Scientist: The target is ribulose-phosphate 3-epimerase from Parcubacteria group, and its sequence is: MIKIVPSIIPENFNELKDKMDIVNDFVEVVQIDISDGEFAESVTWPYNEGEELPGRLLPYKDFLEIEVDLFVVNPEEIAEAWVKAGAKSVVLHLETIEDPSFVMARLNLQNAKIGLSINPSSKNEILYEWIPEADFVQFMGNDKVGFSGVKLDPNVYDKVRELRKDFPVLEIAVDIGVNFETAPKLVKSGATKLISGTAIFESKNIEEAIKKLGLESF
The starting binder is: DRDREILERIVRLARAAARIARLAASTRPDEDREELYDLLDQIVDEIIRRIREVRRRSRRRRRR

In silico complex, binder last:
Amino acid sequence: MIKIVPSIIPENFNELKDKMDIVNDFVEVVQIDISDGEFAESVTWPYNEGEELPGRLLPYKDFLEIEVDLFVVNPEEIAEAWVKAGAKSVVLHLETIEDPSFVMARLNLQNAKIGLSINPSSKNEILYEWIPEADFVQFMGNDKVGFSGVKLDPNVYDKVRELRKDFPVLEIAVDIGVNFETAPKLVKSGATKLISGTAIFESKNIEEAIKKLGLESF
Amino acid sequence: DRDREILERIVRLARAAARIARLAASTRPDEDREELYDLLDQIVDEIIRRIREVRRRSRRRRRR
Repeated sequence: MIKIVPSIIPENFNELKDKMDIVNDFVEVVQIDISDGEFAESVTWPYNEGEELPGRLLPYKDFLEIEVDLFVVNPEEIAEAWVKAGAKSVVLHLETIEDPSFVMARLNLQNAKIGLSINPSSKNEILYEWIPEADFVQFMGNDKVGFSGVKLDPNVYDKVRELRKDFPVLEIAVDIGVNFETAPKLVKSGATKLISGTAIFESKNIEEAIKKLGLESF
Repeated sequence: DRDREILERIVRLARAAARIARLAASTRPDEDREELYDLLDQIVDEIIRRIREVRRRSRRRRRR
């Protein structure tokens, strides 16, 4: 069963709210990209609105499972706060953390789901030690993180396949470059979670786009 | 099932405890280890709580 997760890159809270409302009836999980402008070039809500932590997410935590993707230089300082603010899942980019032991322990204590992400240029082997304490791995589809519409790096198919070979039951997610052409190839390589923005939000029919990405119409 | 989920969480917490203990052991004696000790204490308490939960559920099934 393939999990389709809409990805939202919020310029402001109203955009975030509108996009969550659009997909709420069709998905159980949404991923929200949080970027401070230092790890990735883009800056998102809440940083671009001057908010430190988002009290505004609390009303939504009972309607959707909120997954935050932390494109920030010091994720260990804020990850727990996002969980307390309503996030159920946190994605940690291993390129930003020298030693994830502490932050992962604290997230596990809060019964939060942990995703471990690497860029295409990072070797899979940096994940292996940490996978037993995580809920899923997320491969970024391109080193240009934090932007929409970026093309999937073809190396990702092999990275997914290699990781699946070593971890037969692991949830493997891919973000960036996920569309109707790449989704079947990613699933064939071993992906089980597809994170997609433009293929969903720019479609004429949101529900049909989600089903098509999940290969349900085949 | 629910029992398997509880047991899997215990395994994950035990792995976390081992890592935090190693980090504390590699921290120099003149550095503050108290945050690491506090975290270890919390992890162990959570493991105990979850062990008690799964044992209670097991006893209920045997009675039924």
Every structure and every change in binding discussed here comes from computation; none of it has been measured at the bench. First variant: E35Q/I43M, both on the binder's second helix. E35 packs against the target's F102, and I43 against the target's L109. Do you expect the pair to push affinity up or down?

Colleague: Neither direction, by prediction; it ranks about level, so the starting design remains the incumbent. Q35 loses steady contact with the target, while M43 shifts from L109 to the target's A105. One greasy side chain replaces another at 43, which probably explains why little changes.

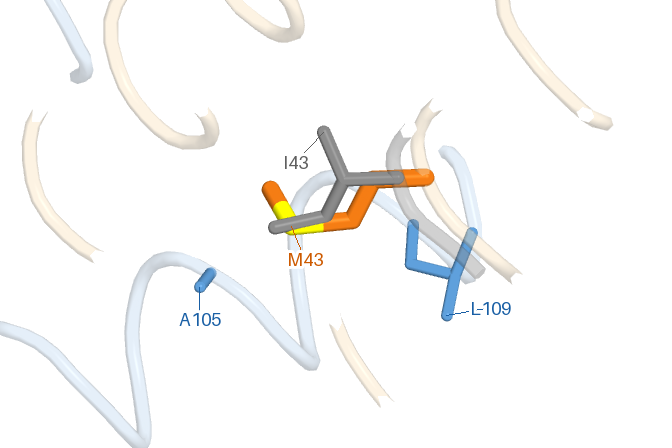
The I43M swap, with the old side chain in gray, the new one in orange and the target's A105 and L109 in blue. Dashes in these pictures mark polar contacts in a single prediction; the text goes by what most predictions agree on, which may be fewer bonds.

Scientist: True or false: R12N/A16Y would cost the binder some of its binding. Both sit on the first helix. R12 forms a salt bridge with the target's D135, an H-bond to the backbone of A134, and packing contacts with N108 and E133. A16 rests on the target's A105.

Colleague: True, and the predicted loss is large. The model finds no placement it trusts, so the new contacts can't be read. Asparagine has no charge to offer D135, and tyrosine is far bulkier than alanine. Either could be to blame, and the variant doesn't separate them.

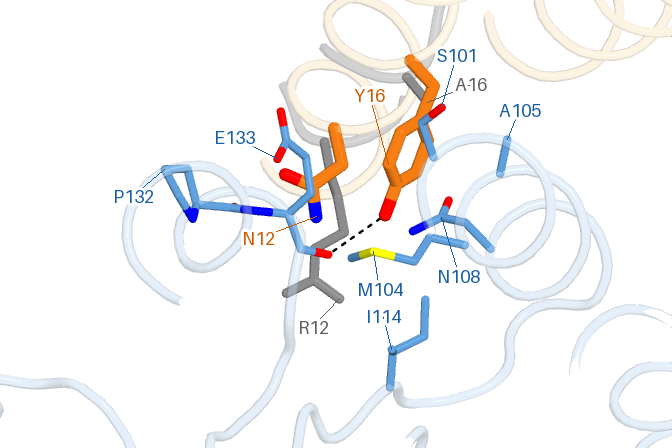
R12N and A16Y, shown with the target's S101, M104, A105, N108, I114, P132 and E133.

Scientist: Suppose the incumbent acquires R12Q/E46K instead. R12 has the same contacts as before, and E46, late in the second helix, packs on the target's L109. Which way would binding move?

Colleague: Downward, and far, in the model's view. Again the pose is too uncertain to interpret. Glutamine is longer than asparagine but still uncharged, so the lost attraction to D135 is a plausible cause. E46K changes at the same time and could contribute.

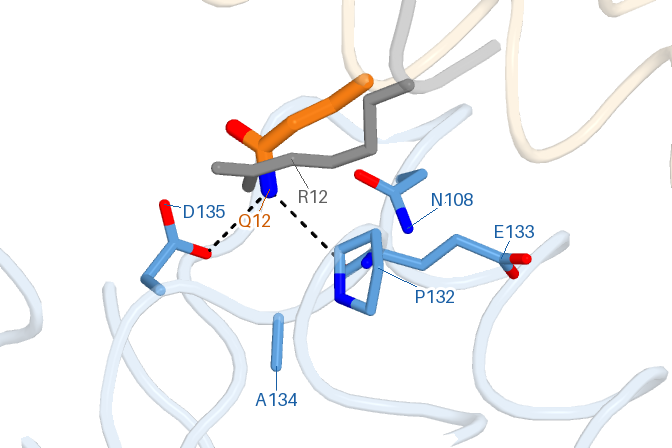
The R12Q swap beside the target's N108, P132, E133, A134 and D135.

Scientist: Does R9H/R12K/A16S/L23R give the target a stronger partner than the incumbent? All four are on the first helix. R9 H-bonds to the target's N108 and N111 and packs on N111. R12 and A16 are as described, and L23 only grazes the target's D99.

Colleague: Yes, a stronger partner by prediction, so all four swaps carry forward in a new incumbent. H9 H-bonds to the backbone of N108 and still packs on N111. K12 keeps the salt bridge to D135, S16 adds an H-bond to N108 while staying on A105, and R23 forms a salt bridge with D99 and packs on the target's F102. The new charge pairing at 23 probably helps, though no single swap can take the credit.

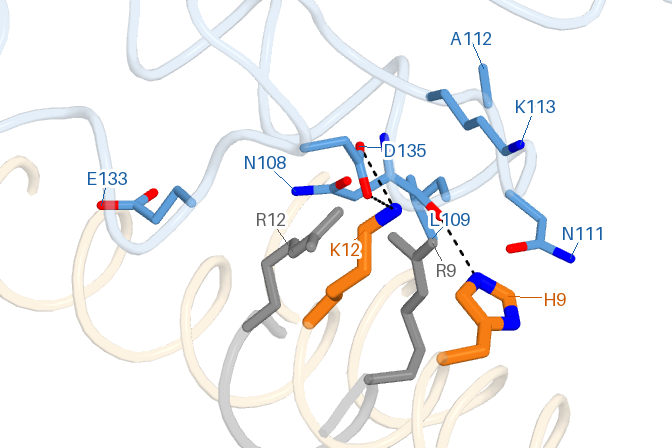
R9H and R12K near the target's N108, L109, N111, A112, K113, E133 and D135.

Scientist: Now E35M/E46S, on the second helix. In this incumbent E35 has no steady contact with the target, and E46 packs on L109. Up or down?

Colleague: Down, by a plain margin, according to the model. M35 still finds no steady partner, and S46 only brushes L109. Serine is shorter than glutamate, so lost coverage of L109 may matter, but E35M isn't ruled out. Both swaps are dropped.

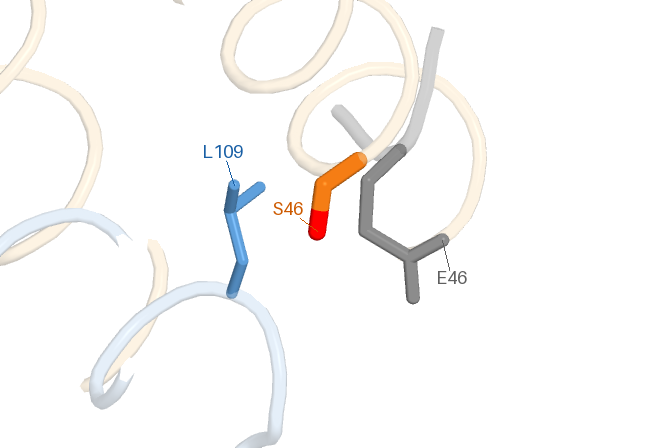
The E46S swap next to the target's L109.

Scientist: True or false: R19L/L39K would cost the binder some binding. R19, on the first helix, makes salt bridges with the target's E129 and E133, H-bonds to the backbone of E129, and packs on S101, W130 and E133. L39, on the second helix, packs on F102.

Colleague: True; the predicted loss is large, and the incumbent stands. No reliable pose emerges. Leucine can't pair with the two glutamates, and lysine puts a charge where a greasy side chain met an aromatic ring. Both look unfavorable, but their shares can't be divided.

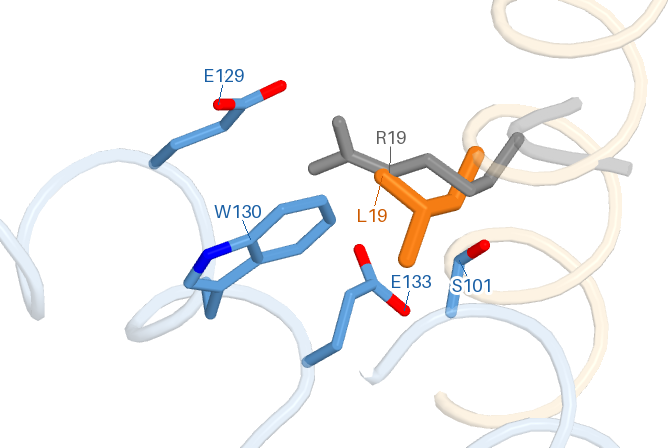
The R19L swap among the target's S101, E129, W130 and E133.

Scientist: In a hypothetical where the incumbent acquires K12N/Q42Y, which direction would binding go? K12 holds its salt bridge with D135, and Q42, on the second helix, packs on L109.

Colleague: Sharply downward, the model suggests. This time the pose is readable: N12 makes only faint contact with the target's N108, P132 and D135, while Y42 still packs on L109. The missing charge at 12 is the likelier cause, though Q42Y can't be cleared entirely.

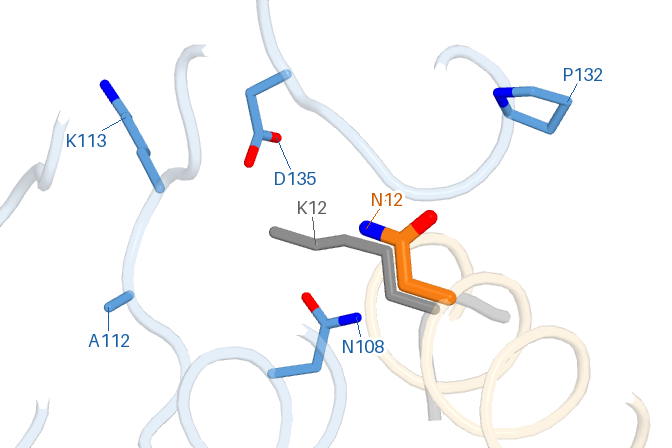
The K12N swap, with the target's N108, A112, K113, P132 and D135.

Scientist: Could you say whether R23E/L36F makes a stronger partner than the incumbent? R23 has its salt bridge with D99 and packs on F102. L36, on the second helix, also packs on F102.

Colleague: A much weaker one, by prediction. The binder's placement is unresolved, so there are no new contacts to describe. Glutamate at 23 would set a negative charge near the negative D99, a likely source of repulsion. The part played by phenylalanine at 36 stays unknown.

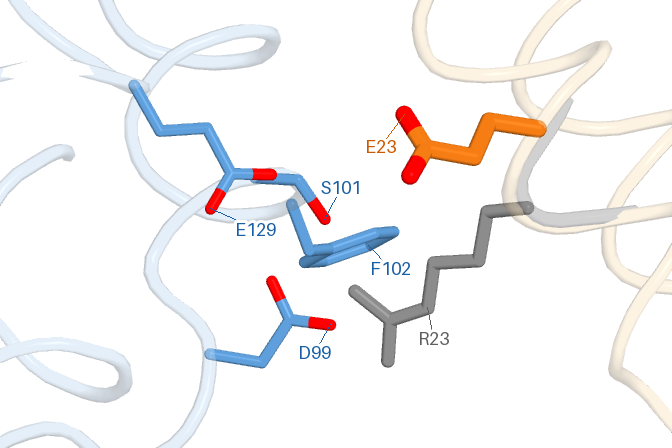
The R23E swap, with the variant laid onto the earlier design's pose, beside the target's D99, S101, F102 and E129.

Scientist: What about L13H/L39Y, up or down? L13, on the first helix, packs on the target's N108 and L109, and L39 packs on F102.

Colleague: Down, with a large predicted drop. The model commits to no pose. Histidine is more polar than leucine and tyrosine is bulkier, so either may disturb a greasy contact. The incumbent keeps both leucines.

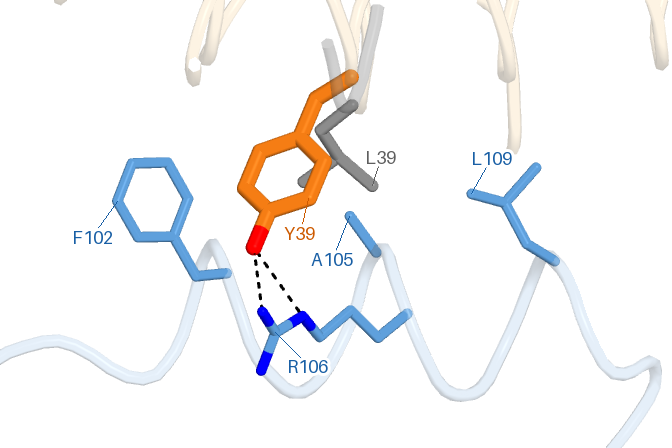
The L39Y swap with the target's F102, A105, R106 and L109.

Scientist: True or false: L13Q/E46W would lose binding. L13 packs on N108 and L109, and E46 on L109.

Colleague: True, again by a wide predicted margin and without a dependable pose. Glutamine gives up leucine's greasy surface facing L109, which may be the problem. Tryptophan at 46 is a big increase in size, and its effect can't be separated out.

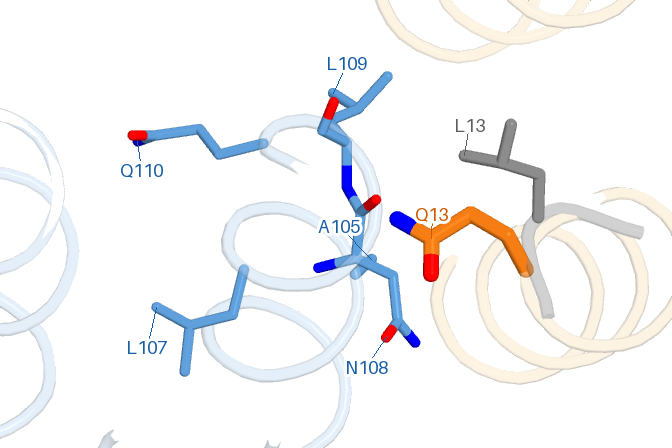
The L13Q swap, with the variant laid onto the earlier design's pose, near the target's A105, L107, N108, L109 and Q110.

Scientist: Say the incumbent takes on R15A/I43L. R15, on the first helix, packs on the target's P132 and E133 and H-bonds to the backbone of P132. I43 packs on L109. Where does binding go?

Colleague: Upward, most likely, so A15 and L43 join the incumbent. A15 still packs on P132, and L43 still packs on L109. Elsewhere, H9 gains an H-bond to N111, and K12 now packs on D135. Small alanine may suit the proline surface better than a long charged chain, but the contacts don't show which swap brings the gain.

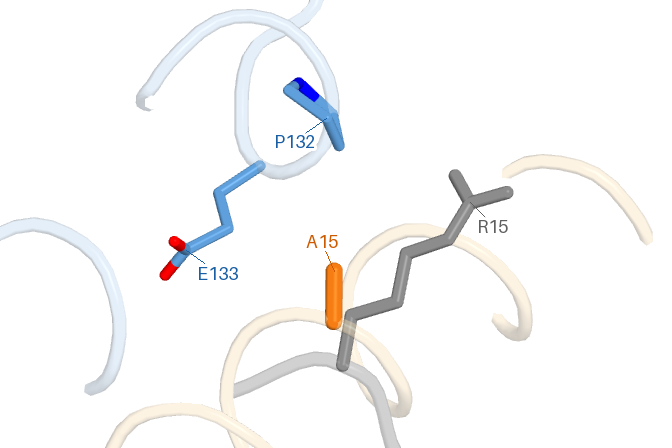
The R15A swap at the target's P132 and E133.

Scientist: Would K12Y/L13I/L39I/L43K be a stronger partner? K12 has its D135 salt bridge and packs on E133, A134 and D135. L13 packs on N108 and L109, L39 on F102 and A105, and L43 on L109.

Colleague: No, a far weaker one in the model's estimate, with no settled pose. Tyrosine removes the positive charge facing D135, and lysine places a charge against greasy L109. Those two look like the harshest changes, but the isoleucines can't be judged separately.

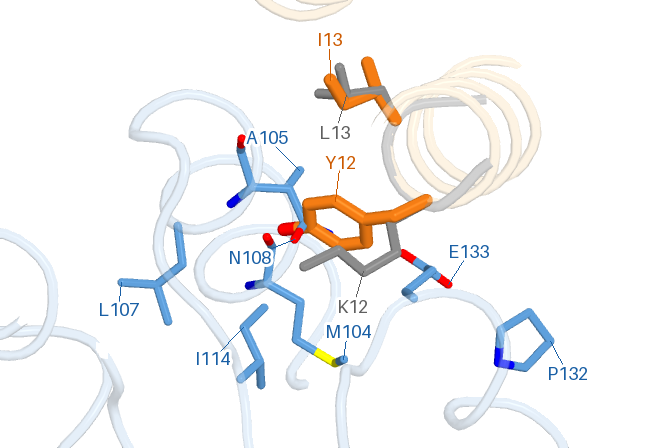
K12Y and L13I, with the variant laid onto the earlier design's pose, around the target's M104, A105, L107, N108, I114, P132 and E133.

Scientist: K12Y returns, now with S16H. K12's contacts are unchanged. S16 packs on A105 and H-bonds to N108 and E133. Up or down?

Colleague: Down, and steeply, by prediction; the model can't place this one with confidence either. Tyrosine lacks lysine's charge, and histidine is much larger than serine. Both are reasonable suspects, and K12 and S16 stay.

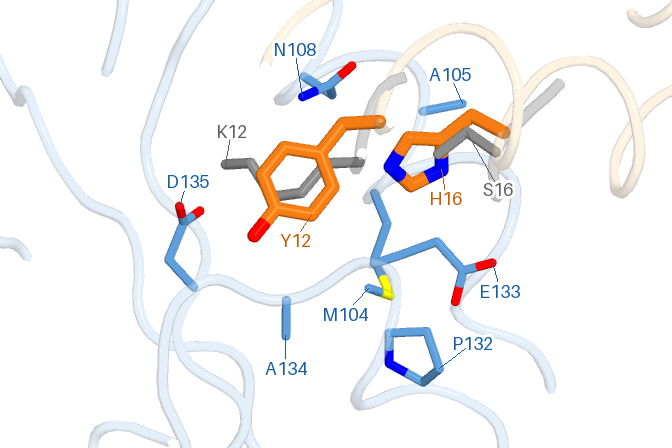
K12Y and S16H beside the target's M104, A105, N108, P132, E133, A134 and D135.

Scientist: True or false: E8H/R23K would cost the binder some of its binding. E8, near the start of the first helix, has no steady contact with the target. R23 has a salt bridge with D99 and an H-bond to S101.

Colleague: False; it is predicted to gain binding, and both swaps carry forward. H8 forms an H-bond to D135. K23 keeps the salt bridge with D99 and packs on S101 and F102. K12 also gains an H-bond to the backbone of A112, while H9 loses its H-bond to N111. Replacing a negative side chain near D135 probably helps, but the two swaps aren't separated.

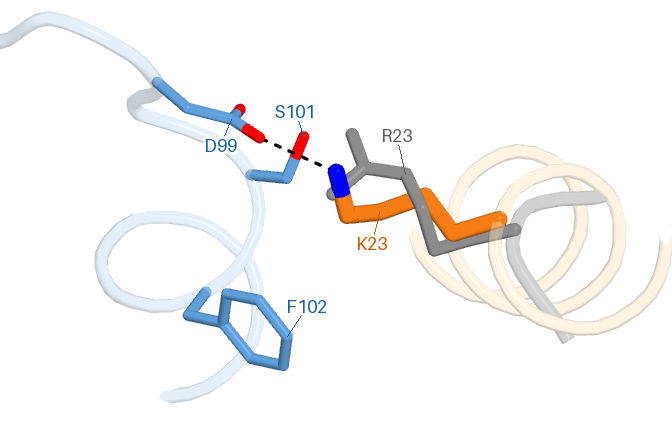
The R23K swap with the target's D99, S101 and F102.

Scientist: If this incumbent acquires R19N/E46S, which way does binding move? R19 still has its salt bridges with E129 and E133, its H-bond to the E129 backbone, and packing on S101, W130 and E133. E46 now only skims L109.

Colleague: Probably nowhere; the prediction is roughly flat, and the incumbent stays. N19 H-bonds to E133 and packs on it, but the salt bridges are gone. S46 touches L109 as lightly as E46 did. A polar side chain at 19 may be enough, though the contacts don't fully explain how so much can be lost at no predicted cost.

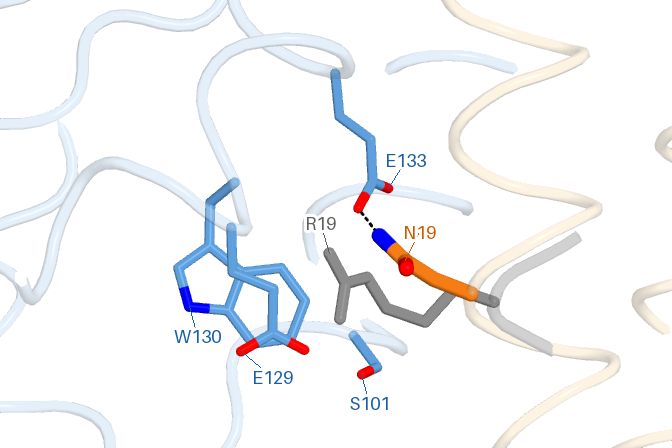
The R19N swap near the target's S101, E129, W130 and E133.

Scientist: Is S16D/R19Y/L36I/L39M a stronger partner? S16 packs on A105 and H-bonds to N108 and E133, and R19 is as before. L36 packs on F102, and L39 on F102 and A105.

Colleague: No, a far weaker one, the model predicts. D16 keeps its H-bond to N108 but sits close to E133, like charge near like. Y19 packs on S101 and W130 without any salt bridge. I36 hardly meets F102, whereas M39 packs on F102, A105 and R106. Repulsion at 16 is one likely factor among four swaps.

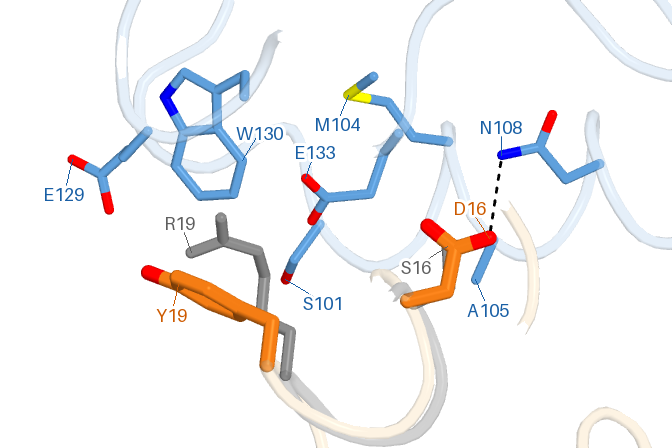
S16D and R19Y among the target's S101, M104, A105, N108, E129, W130 and E133.

Scientist: And A15H/R19Q? A15 packs on P132 and E133, and R19 keeps its full set of contacts. Up, or down?

Colleague: Neither, it seems; predicted binding is about equal, so nothing is carried forward. H15 packs on P132. Q19 H-bonds to E129 and packs on E129, W130 and E133. Glutamine's polarity may partly stand in for arginine's charge here.

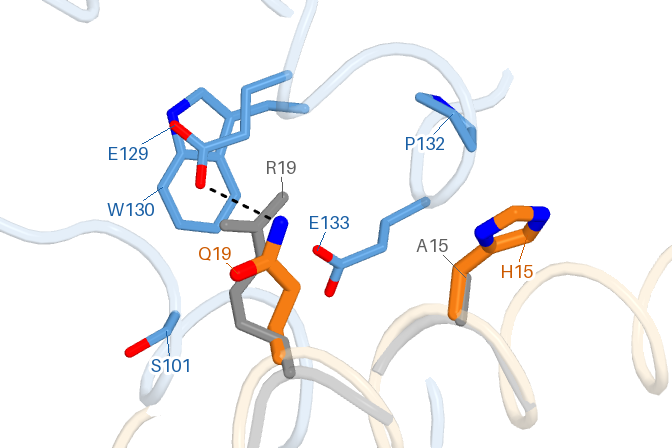
R19Q and A15H with the target's S101, E129, W130, P132 and E133.

Scientist: True or false: K12D/K23Q would cost binding. K12 has its D135 salt bridge, H-bonds to N108 and to the backbone of A112, and packs on N108, E133, A134 and D135. K23 pairs with D99 and packs on S101 and F102.

Colleague: True, with a large predicted loss. D12 lies close to D135, negative beside negative, and Q23 keeps only an H-bond to S101. Charge is the likely theme at both positions, but the variant doesn't say which matters more.

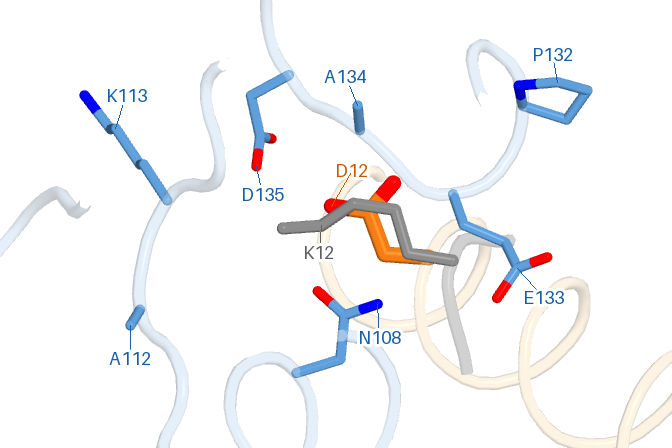
The K12D swap beside the target's N108, A112, K113, P132, E133, A134 and D135.

Scientist: So which design finishes as the overall best?

Colleague: The incumbent set by E8H/R23K, predicted to bind far better than the start. Against the starting design it carries E8H, R9H, R12K, R15A, A16S, L23K and I43L. Its sequence is: DRDREILHHIVKLAASAARIARKAASTRPDEDREELYDLLDQLVDEIIRRIREVRRRSRRRRRR

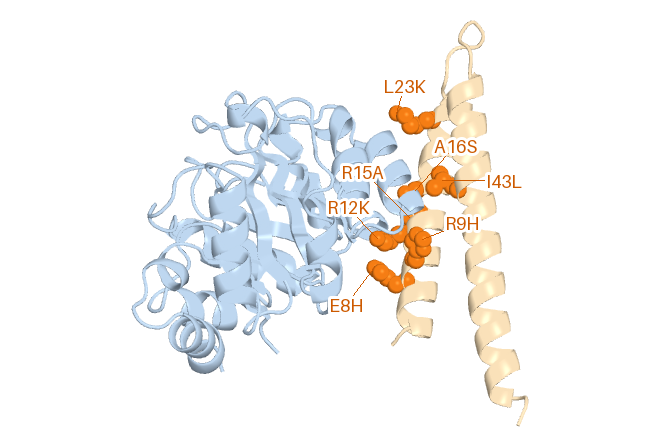
The whole final complex, with the target in pale blue, the binder in pale orange and the side chains that differ from the start as orange spheres.

Scientist: What does this target want from a binder?

Colleague: On the first helix, the predictions favor a positive side chain at 12, facing D135. Arginine and lysine both serve, while N, Q, Y and D all appear in variants that fall far behind, always alongside other swaps. Position 23 also favors a positive charge, near D99; E and Q there accompany large losses. Position 16 favors something small, such as alanine or serine, against A105. Y, H and D all come with steep drops, though never alone.

Position 19 is more forgiving. Arginine makes the richest contacts, yet N and Q hold level, while L and Y appear only in losing groups. Position 15 accepts alanine or histidine against P132, and histidines at 8 and 9 belong to winning groups without proof of their separate worth.

The greasy contacts rest on leucine at 13, 36 and 39, facing N108 and L109 from 13, and mainly F102 from the other two. Every replacement tried there sits in a losing group, so keeping leucine is the cautious choice rather than a proven rule. Position 43 takes I, M or L near L109, while lysine appears in a large loss. What to avoid, then, is negative charge near D99, D135 or E133, bulk at 16, and polar or charged swaps in the leucine patch.